Researcher: The site on this HK97 gp10 family phage protein, from Nitrospirota, mixes acidic, basic and nonpolar side chains across helices and neighbouring strands. How can an antibody Fv satisfy those charges while covering the greasy patches between them?

The target is: MTAITEFLRRQKETDSPHRRAQRQKEWLDAVEGLLGHIRSWLVEAQREKLIKIHPDKIKITEENLGTYTAPSLVLTAAGKTVKVKPIGSTIIGADGRVDMESANGTFMFLYIADQHKWVHGIGKQPAEFPDLTENLFTDLLKRSLA

The starting design is: VH: QVQLQESGPGLVAPSQSLSITCTVSGFDETEDTDNWVRQPPGKGLEWLGMIRWFGSSNYNSALKSRLSISKDNSKSQVFLKMNSLHTDDTARYYCARWDLPVKFYWGQGTTLTVSS VL: DIVLTQSPASLSASVGETVTITCRASGNLNRFIAWYQQKQGKSPQLLVYSTKFLADGVPSRFSGSGSGTQYSLKINSLQPEDFGSYYCQHYLSTSGTFGGGTKLEIK

Folding the sequences together gives this model.
Amino acid sequence: MTAITEFLRRQKETDSPHRRAQRQKEWLDAVEGLLGHIRSWLVEAQREKLIKIHPDKIKITEENLGTYTAPSLVLTAAGKTVKVKPIGSTIIGADGRVDMESANGTFMFLYIADQHKWVHGIGKQPAEFPDLTENLFTDLLKRSLA
Amino acid sequence: QVQLQESGPGLVAPSQSLSITCTVSGFDETEDTDNWVRQPPGKGLEWLGMIRWFGSSNYNSALKSRLSISKDNSKSQVFLKMNSLHTDDTARYYCARWDLPVKFYWGQGTTLTVSS
Amino acid sequence: DIVLTQSPASLSASVGETVTITCRASGNLNRFIAWYQQKQGKSPQLLVYSTKFLADGVPSRFSGSGSGTQYSLKINSLQPEDFGSYYCQHYLSTSGTFGGGTKLEIK
């Protein structure tokens, strides 16, 4: 059995309909996890009616996953709107991307599947990307609402 | 106001299958996760599994070979199916909707007795 | 799977006392823990979510705290209606695991 034959067999197995469905499930679970963290971080502000959190849906089309619906959030405060939107799972250098969009610009969040974590995509090297923490999210949200 | 109501067979013989329906009413526009939990008489709560509004499901690893959770969003219904019942599957079965934005709704539960 | 170890399994206390129930996890919960009260014959009732936030209508004598793998529910100045069973729950994205429960009884 040649090494090229083993490699080509594995590629064919990883591109099956079953494997694509599993990747989609993992991606959507990661997105829901991120949105859950954001909601948890904003619970007090929401209870005080300082921010409204509106769950929403977005359609995404990806070559490896087709067209599917993913969860998103719309945040409104002080007459301003911030949208937290999944972009896709087929991202160079990461296992998924979610953008936080506002009139003041866009902040990129990247999923690192092997570490089960989200980072803020800023700078030129992945090693420079800080973990998306409550403090960092708070700073980015303040800048989005400025 | 969200309300959840379980309906099931009440009594089932061993080795047969369980089918319980959770009907959700009065919900708002939020997209939530639906869960199944059971409680044997005199014992604690056991999570069985969940299904998200987009169809992804996860199960208690000890029970996953016997469980299937599905939903029909057009009817606002969530279904629990469990195969190969044993007498120790006797419990009160709850459906619950808990997730974001921190919604925690429980049905009143329905009792399943597995007995010959 | 995350395992929640709840202690004590049972607790006797008098009205007016302060009690603490603990929940230890086999892995980091990232503050996604809820606490429930269950009266005999009733569905569980949410007390606390996200570690420390009280559900609507829950008296301020209840409080939750913790981080990482260690979490607590504290009940100040117990009232007669506080006796019953208490459960912690981890409810993050892929599971909804419960602790084994604590039965709080009147002394």
């Amino acid at each position: 059995m040649t090494a090229i034959t083993e490699f080509l067999r594995r590629q064919k197995e990883t591109d099956s309909p079953h494997r694509r469905a599993q990747r989609q499930k993992e991606w959507l679970d990661a997105v829901e996890g991120l949105l859950g963290h954001i909601r948890s971080w904003l619970v007090e502000a929401q209870r005080e009616k300082l921010i409204k959190i509106h769950p929403d849906k977005i359609k995404i089309t990806e070559e490896n996953l087709g067209t599917y619906t993913a969860p998103s959030l719309v945040l409104t405060a002080a007459g301003k709107t911030v949208k937290v939107k999944p972009i896709g799972s087929t991202i160079i250098g990461a296992d998924g991307r979610v953008d936080m969009e506002s009139a003041n610009g866009t902040f990129m969040f990247l999923y690192i599947a092997d570490q089960h974590k989200w980072v803020h995509g800023i700078g030129k090297q992945p090693a420079e990307f800080p973990d998306l923490t409550e403090n960092l999210f708070t700073d980015l949200l303040k800048r989005s609402l400025a | 106001q969200v309300q959840l109501q379980e309906s099931g067979p009440g009594l089932v013989a061993p080795s047969q299958s369980l089918s319980i329906t959770c009907t959700v009413s009065g919900f708002d526009e939020t997209e939530d996760t639906d869960n199944w939990v059971r409680q044997p008489p005199g014992k604690g709560l056991e999570w069985l599994g969940m299904i998200r509004w987009f169809g992804s499901s996860n199960y208690n690893s000890a029970l996953k070979s016997r469980l299937s959770i599905s939903k029909d969003n057009s009817k606002s219904q969530v279904f629990l199916k469990m195969n190969s019942l044993h007498t120790d599957d006797t419990a009160r079965y709850y459906c619950a909707r808990w997730d974001l934005p921190v919604k925690f709704y429980w049905g009143q539960g329905t009792t399943l007795t597995v007995s010959s | 799977d995350i395992v929640l170890t709840q202690s004590p399994a049972s607790l006797s206390a008098s009205v007016g006392e302060t009690v603490t129930i603990t929940c230890r996890a086999s892995g980091n919960l990232n503050r996604f823990i809820a606490w429930y009260q269950q009266k005999q014959g009733k569905s569980p009732q949410l007390l606390v979510y996200s570690t420390k936030f009280l559900a609507d209508g829950v008296p301020s004598r209840f409080s939750g705290s913790g981080s990482g793998t260690q979490y607590s529910l504290k009940i100040n100045s117990l009232q007669p209606e506080d006796f019953g069973s208490y459960y912690c729950q981890h409810y993050l994205s892929t599971s909804g695991t419960f602790g084994g429960g604590t039965k709080l009884e009147i002394k």

Modeller: All the structures and binding outcomes here come from computation, with no measurement behind them. Numbering runs sequentially along each chain, rather than by an antibody scheme.

At the start, heavy-chain CDR-H2 faces the target's Lys25, Leu28, Asp29 and Glu32 and reaches its strands. The light chain covers the target's helix from His37 to Arg47 and forms a salt bridge with Glu134.

Researcher: What happens with heavy-chain T30I/S57G?

Modeller: Computed binding goes down, and the candidate has no reliable docked position. Heavy-chain Thr30 in CDR-H1 had no lasting contact, and Ser57 in CDR-H2 only grazed target Lys25, so contacts explain little. Glycine may loosen the loop.

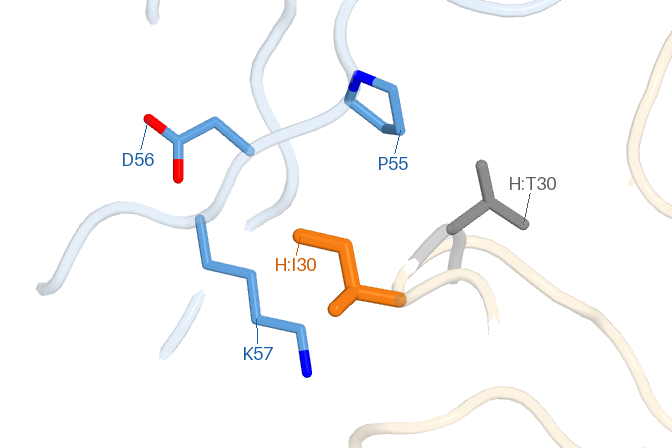
Heavy-chain T30I is shown near target Pro55, Asp56 and Lys57, with the old side chain gray, the new one orange and target residues blue. Throughout, dashed lines are the polar contacts of just the one model drawn; the description keeps to bonds found in a majority of the models.

Researcher: And heavy-chain N58T/P101W?

Modeller: Again computed binding goes down, leaving the placement uncertain. Heavy-chain Asn58 hydrogen-bonded to target Lys25, which the shorter threonine might not reach. In CDR-H3, tryptophan replaces a compact proline that brushed target Gln46. Either could be responsible.

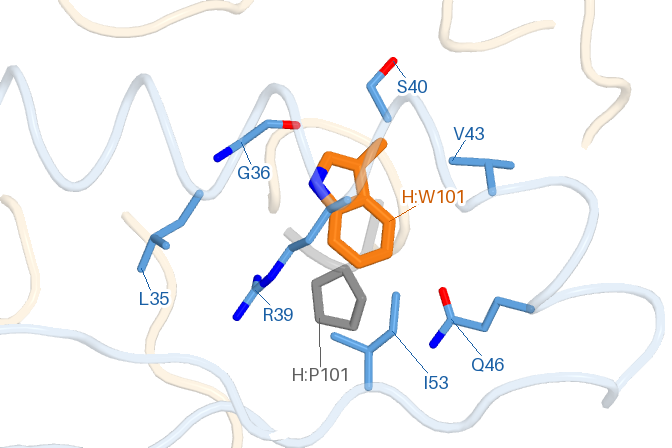
Heavy-chain P101W is overlaid on the earlier pose near target Arg39, Val43 and Gln46.

Researcher: What about heavy-chain E31D, in CDR-H1?

Modeller: Computed binding goes up, making this the best design so far. Heavy-chain Glu31 grazed target Lys57, while Asp31 lightly touches Glu32 and Pro55 as well. Heavy-chain Trp53 also gains a hydrogen bond to target Glu32. The shorter acid may let its neighbours settle while keeping a negative charge near the lysine.

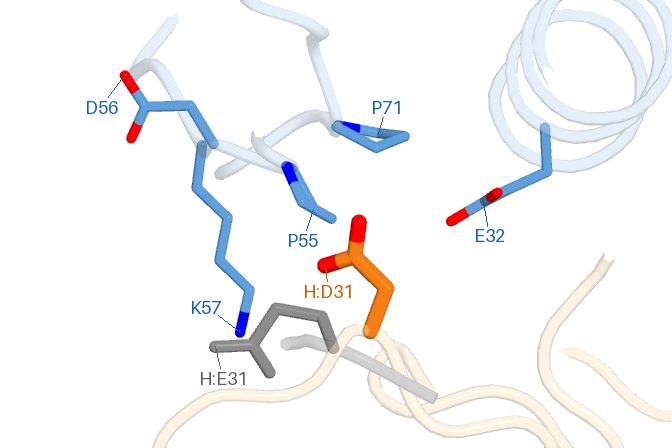
Heavy-chain E31D is shown with target Glu32, Pro55 and Lys57.

Researcher: With Asp31 kept, how does heavy-chain S56Q with light-chain F53D fare?

Modeller: Computed binding goes down sharply, and no trustworthy complex emerges. Heavy-chain Ser56 lay against target Lys25 and hydrogen-bonded to Asp29, where glutamine may be too long. Light-chain Phe53 in CDR-L2 covered target Val43, Glu44 and Arg47. Aspartate would remove that nonpolar cover and could repel Glu44.

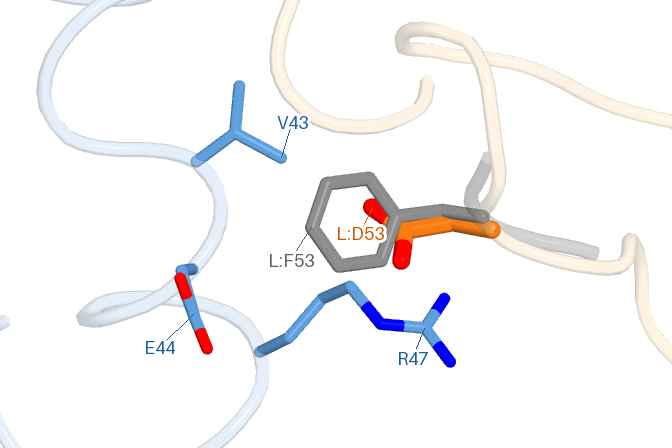
Light-chain F53D is overlaid on the earlier pose beside target Val43, Glu44 and Arg47.

Researcher: Heavy-chain W53D/L100H?

Modeller: Computed binding goes down a long way, with no dependable pose. Besides bonding to target Glu32, heavy-chain Trp53 rested on Lys57, Thr69, Ala70 and Pro71, a surface too broad for aspartate to cover. Heavy-chain Leu100 bonded to target Arg39 through its backbone, which histidine could in principle still do.

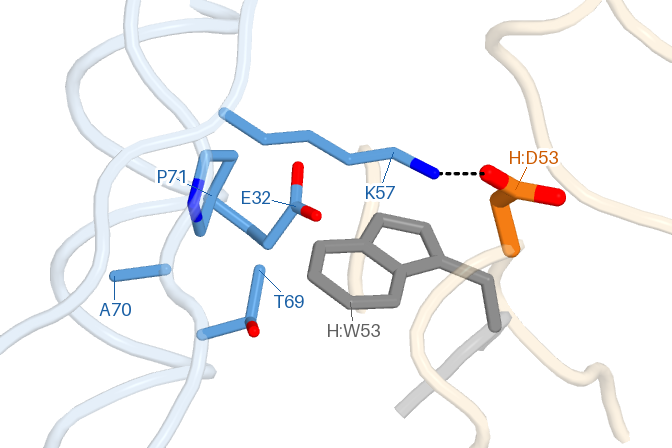
Heavy-chain W53D is shown with target Glu32, Lys57, Thr69, Ala70 and Pro71.

Researcher: What if the pair is heavy-chain W53S/P101T?

Modeller: By a wide margin, computed binding goes down, and the docking is unresolved. Serine is uncharged but also lacks the indole's surface. Threonine removes the ring of heavy-chain Pro101, which sits against target Arg39 and Val43 in the best design so far. Both losses could matter.

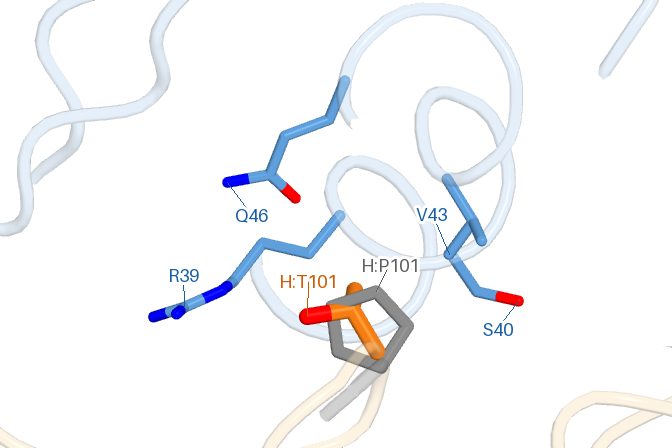
Heavy-chain P101T is shown with target Arg39, Ser40, Val43 and Gln46.

Researcher: How about heavy-chain S56N with light-chain R31Y?

Modeller: Computed binding goes down steeply, without a credible pose. Light-chain Arg31 in CDR-L1 formed the salt bridge to target Glu134, which neutral tyrosine cannot do. Asparagine could still hydrogen-bond to target Asp29 as heavy-chain Ser56 did, but this pair cannot separate the effects.

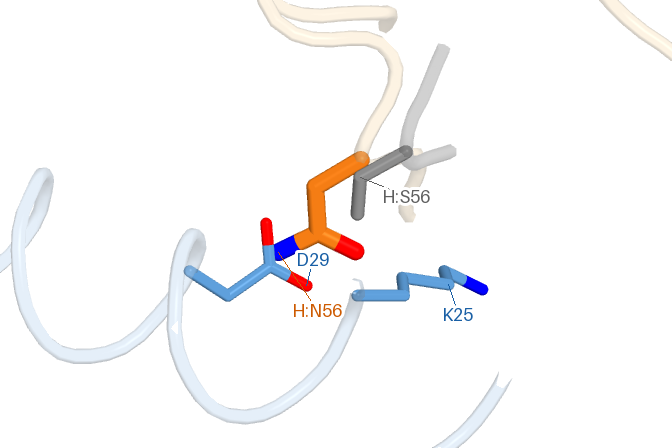
Heavy-chain S56N is overlaid on the earlier pose beside target Lys25 and Asp29.

Researcher: And heavy-chain F54V/S56A, both in CDR-H2?

Modeller: Here computed binding goes down heavily, and the Fv cannot be placed with confidence. Heavy-chain Phe54 lay on target Leu28 and Glu32, and valine offers much less reach. Alanine lacks the hydroxyl that heavy-chain Ser56 offered target Asp29. Packing and hydrogen bonding probably suffer together.

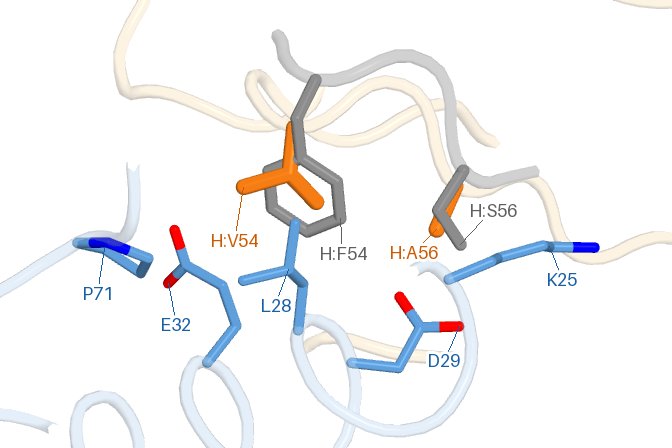
Heavy-chain F54V/S56A is overlaid on the earlier pose near target Lys25, Leu28, Asp29 and Glu32.

Researcher: What does heavy-chain R52K/S56N do?

Modeller: Computed binding goes up greatly, and both substitutions enter the best design so far. Heavy-chain Lys52 keeps the arginine's salt bridges to target Asp29 and Glu32. Like the serine, heavy-chain Asn56 bonds to target Asp29, but it also rests against that residue and bonds to the backbone of Lys25. An amide can both donate and accept hydrogen bonds, which plausibly suits this spot.

Heavy-chain Phe54 gains contact with target Pro71, and light-chain Thr94 with target Asp29, although heavy-chain Trp53 loses its bond to Glu32. The credit belongs to the pair. Since Asn56 is tolerated here, suspicion for the earlier drop shifts toward light-chain R31Y.

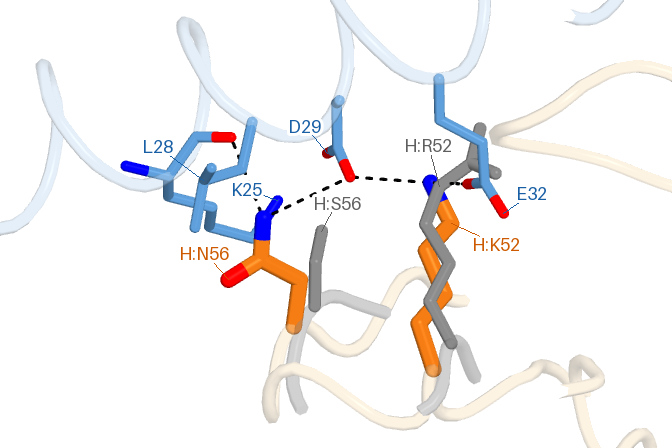
Heavy-chain R52K/S56N is shown with target Lys25, Leu28, Asp29 and Glu32.

Researcher: On that background, what about heavy-chain P101F?

Modeller: Computed binding goes down. The proline touched target Arg39 and Val43, whereas phenylalanine keeps Arg39 and trades Val43 for Gln46 and Ile53. Target Arg39 gains a salt bridge with heavy-chain Asp31 but loses one with Asp99, along with its bond to the Leu100 backbone. The larger ring seems to unseat CDR-H3.

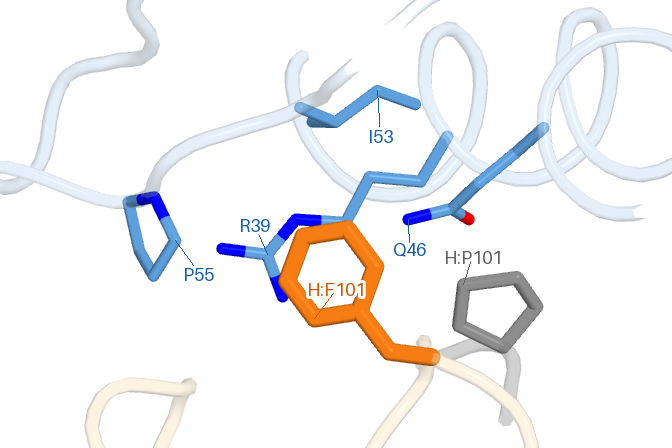
Heavy-chain P101F is shown near target Arg39, Gln46 and Ile53, with the old binder overlaid on the new pose.

Researcher: Heavy-chain T33K/W53N?

Modeller: With this pair, computed binding goes down. Heavy-chain Lys33 in CDR-H1 only skims target Glu32, as threonine did. Heavy-chain Asn53 has no stable contact, and Phe54 takes over the tryptophan's place on target Lys57, Thr69 and Ala70, perhaps partly compensating. Meanwhile heavy-chain Lys52 loses its hold on target Glu32, and Asn56 its bond to the Lys25 backbone.

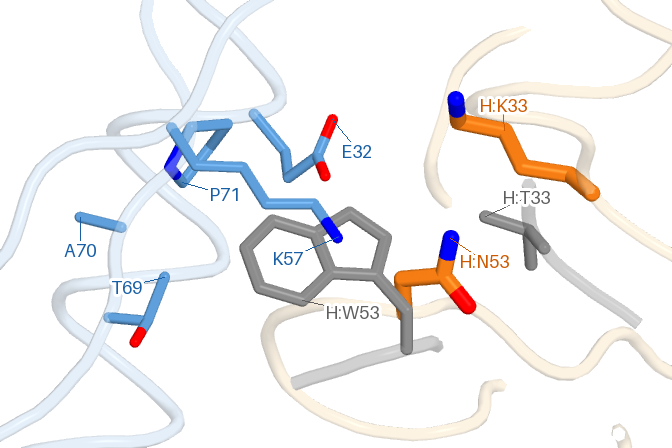
Heavy-chain T33K/W53N is shown with target Glu32, Lys57, Thr69, Ala70 and Pro71.

Researcher: What happens with light-chain S50A, in CDR-L2?

Modeller: Computed binding goes down markedly. Light-chain Ser50 lightly touched target Ser40 and Val43, and alanine brushes only Val43, too small a change to explain the drop. Elsewhere, heavy-chain Pro101 leaves target Arg39 and Val43 for Gln46, and heavy-chain Phe54 loses target Glu32. The hydroxyl may help position the surrounding loops.

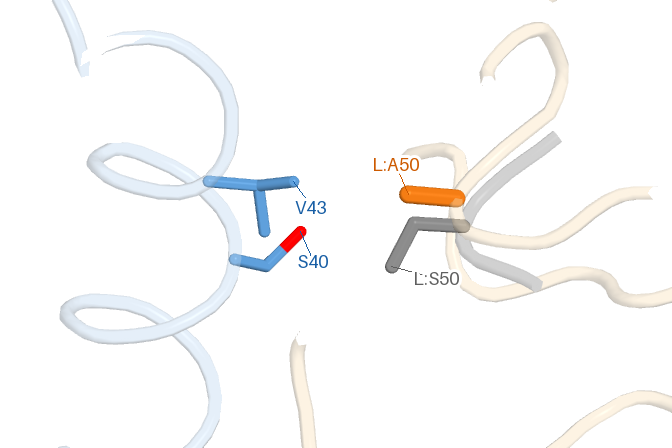
Light-chain S50A is shown beside target Ser40 and Val43.

Researcher: And heavy-chain D31G/P101Q?

Modeller: Computed binding goes down substantially. In the best design so far, heavy-chain Asp31 forms a salt bridge with target Lys57, while glycine merely grazes Pro55. Heavy-chain Gln101 skims target Gln46 and Ile53 in place of the proline's packing on Arg39 and Val43. Heavy-chain Trp53 slips off target Thr69 and Ala70, and Phe54 off Leu28. New contacts, including a bond from heavy-chain Asn58 to target Asp29, apparently cannot compensate.

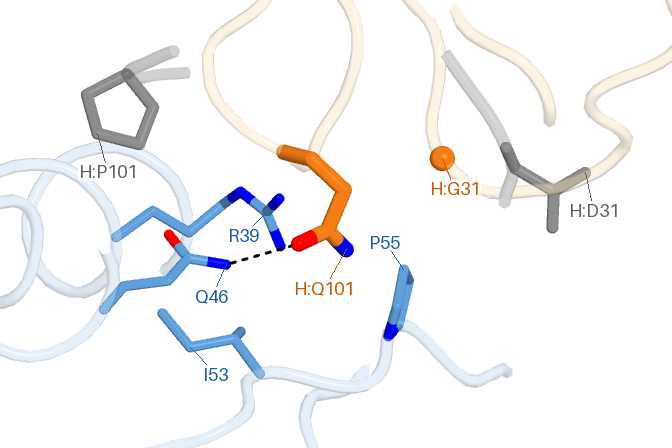
Heavy-chain D31G/P101Q is shown near target Arg39, Gln46, Ile53 and Pro55, with the old binder overlaid on the new pose.

Researcher: How does light-chain F53L/G96S compare?

Modeller: Computed binding goes up, so this candidate becomes the best design so far. Light-chain Leu53 keeps the phenylalanine's contacts with target Val43 and Glu44 and also lies against Arg47, suggesting that nonpolar cover here need not be aromatic. Light-chain position 96 in CDR-L3 has no lasting target contact before or after, though serine might steady the loop.

The gain comes despite losing the heavy-chain Lys52 salt bridge to target Asp29 and the Leu100 backbone bond to Arg39. Contacts do not fully explain it, and neither substitution can be credited alone.

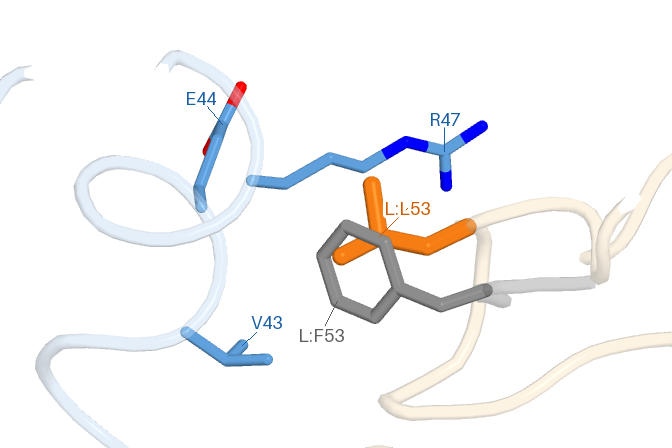
Light-chain F53L is shown with target Val43, Glu44 and Arg47.

Researcher: Keeping both, what about heavy-chain F54L?

Modeller: Computed binding goes down strongly. Heavy-chain Phe54 spanned target Leu28, Glu32 and Pro71. Leucine leaves the helix for Thr69, Ala70 and Pro71, and heavy-chain Trp53 loses those same contacts. The phenyl ring appears to bridge helix and strand in a way that this smaller side chain cannot.

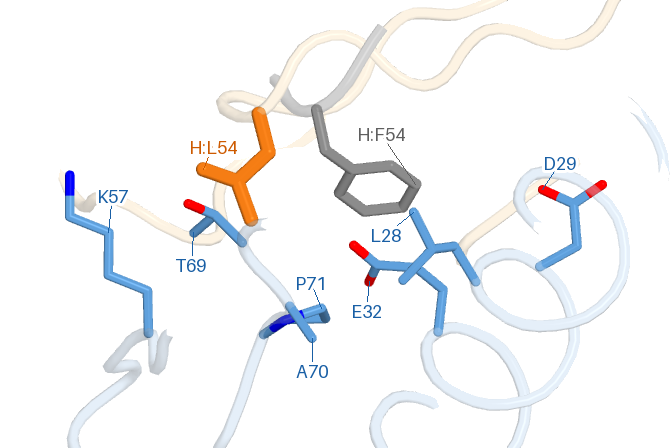
Heavy-chain F54L is shown with target Leu28, Glu32, Thr69, Ala70 and Pro71.

Researcher: And heavy-chain S57T/P101L?

Modeller: Computed binding goes down severely, with no convincing pose. Heavy-chain Ser57 bonded through its backbone to target Lys25, and branched threonine might disturb that geometry. Heavy-chain Pro101 nestled against target Arg39, Ser40 and Val43, and leucine lacks its backbone constraint. Their separate effects are unknown.

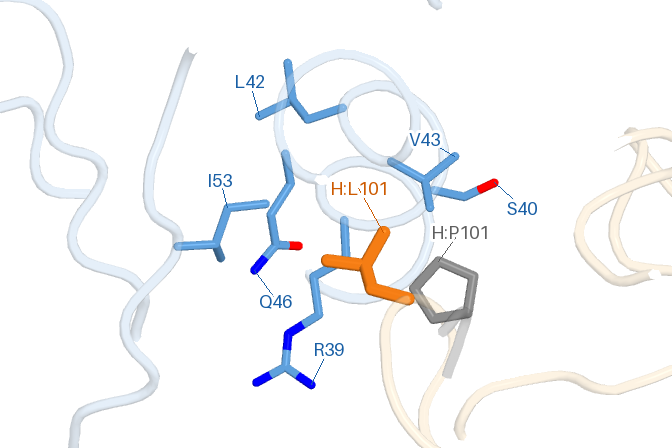
Heavy-chain P101L is shown with target Arg39, Ser40, Val43 and Gln46.

Researcher: Which design is best overall?

Modeller: The one carrying heavy-chain E31D/R52K/S56N and light-chain F53L/G96S. Its predicted binding is far better than the start's, and the modelled interface is moderately confident.

Its sequences are: VH: QVQLQESGPGLVAPSQSLSITCTVSGFDETDDTDNWVRQPPGKGLEWLGMIKWFGNSNYNSALKSRLSISKDNSKSQVFLKMNSLHTDDTARYYCARWDLPVKFYWGQGTTLTVSS VL: DIVLTQSPASLSASVGETVTITCRASGNLNRFIAWYQQKQGKSPQLLVYSTKLLADGVPSRFSGSGSGTQYSLKINSLQPEDFGSYYCQHYLSTSSTFGGGTKLEIK

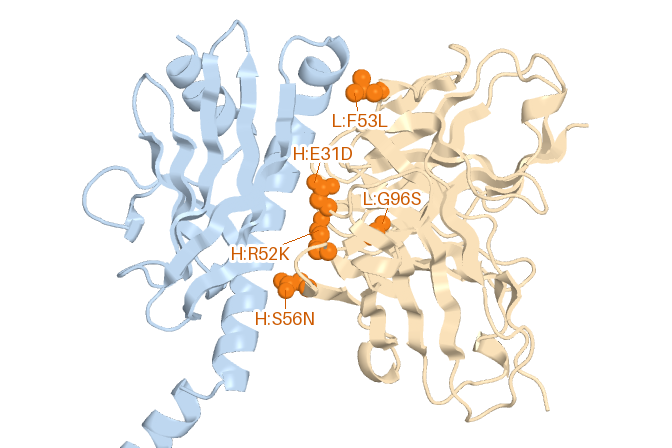
The whole final complex is shown with the target pale blue, the binder pale orange and side chains that differ from the start as orange spheres.

Researcher: So what does this target want from a binder?

Modeller: The predictions favor two aromatics in heavy-chain CDR-H2, with Trp53 on the target's strands and Phe54 bridging Leu28 and Pro71. Around them they favor heavy-chain Lys52 against target Glu32, the amides of Asn56 and Asn58 bonding to target Lys25 and Asp29, and a short acid at heavy-chain 31.

Along the target's helix around Val43, they favor compact heavy-chain Pro101, with light-chain Ser50 and nonpolar Leu53. Light-chain Phe32 covers target His37 and Ser40, and Tyr49 bonds to Arg47, though neither was varied. Light-chain Arg31 supplies a positive charge for target Glu134.

The clearest things to avoid, each seen as a single substitution, are shrinking heavy-chain Phe54, putting a bulky ring at heavy-chain 101 and removing the light-chain Ser50 hydroxyl. On paired evidence only, the predictions also disfavor small polar replacements for heavy-chain Trp53, an acid at light-chain 53 and losing the charge at light-chain 31.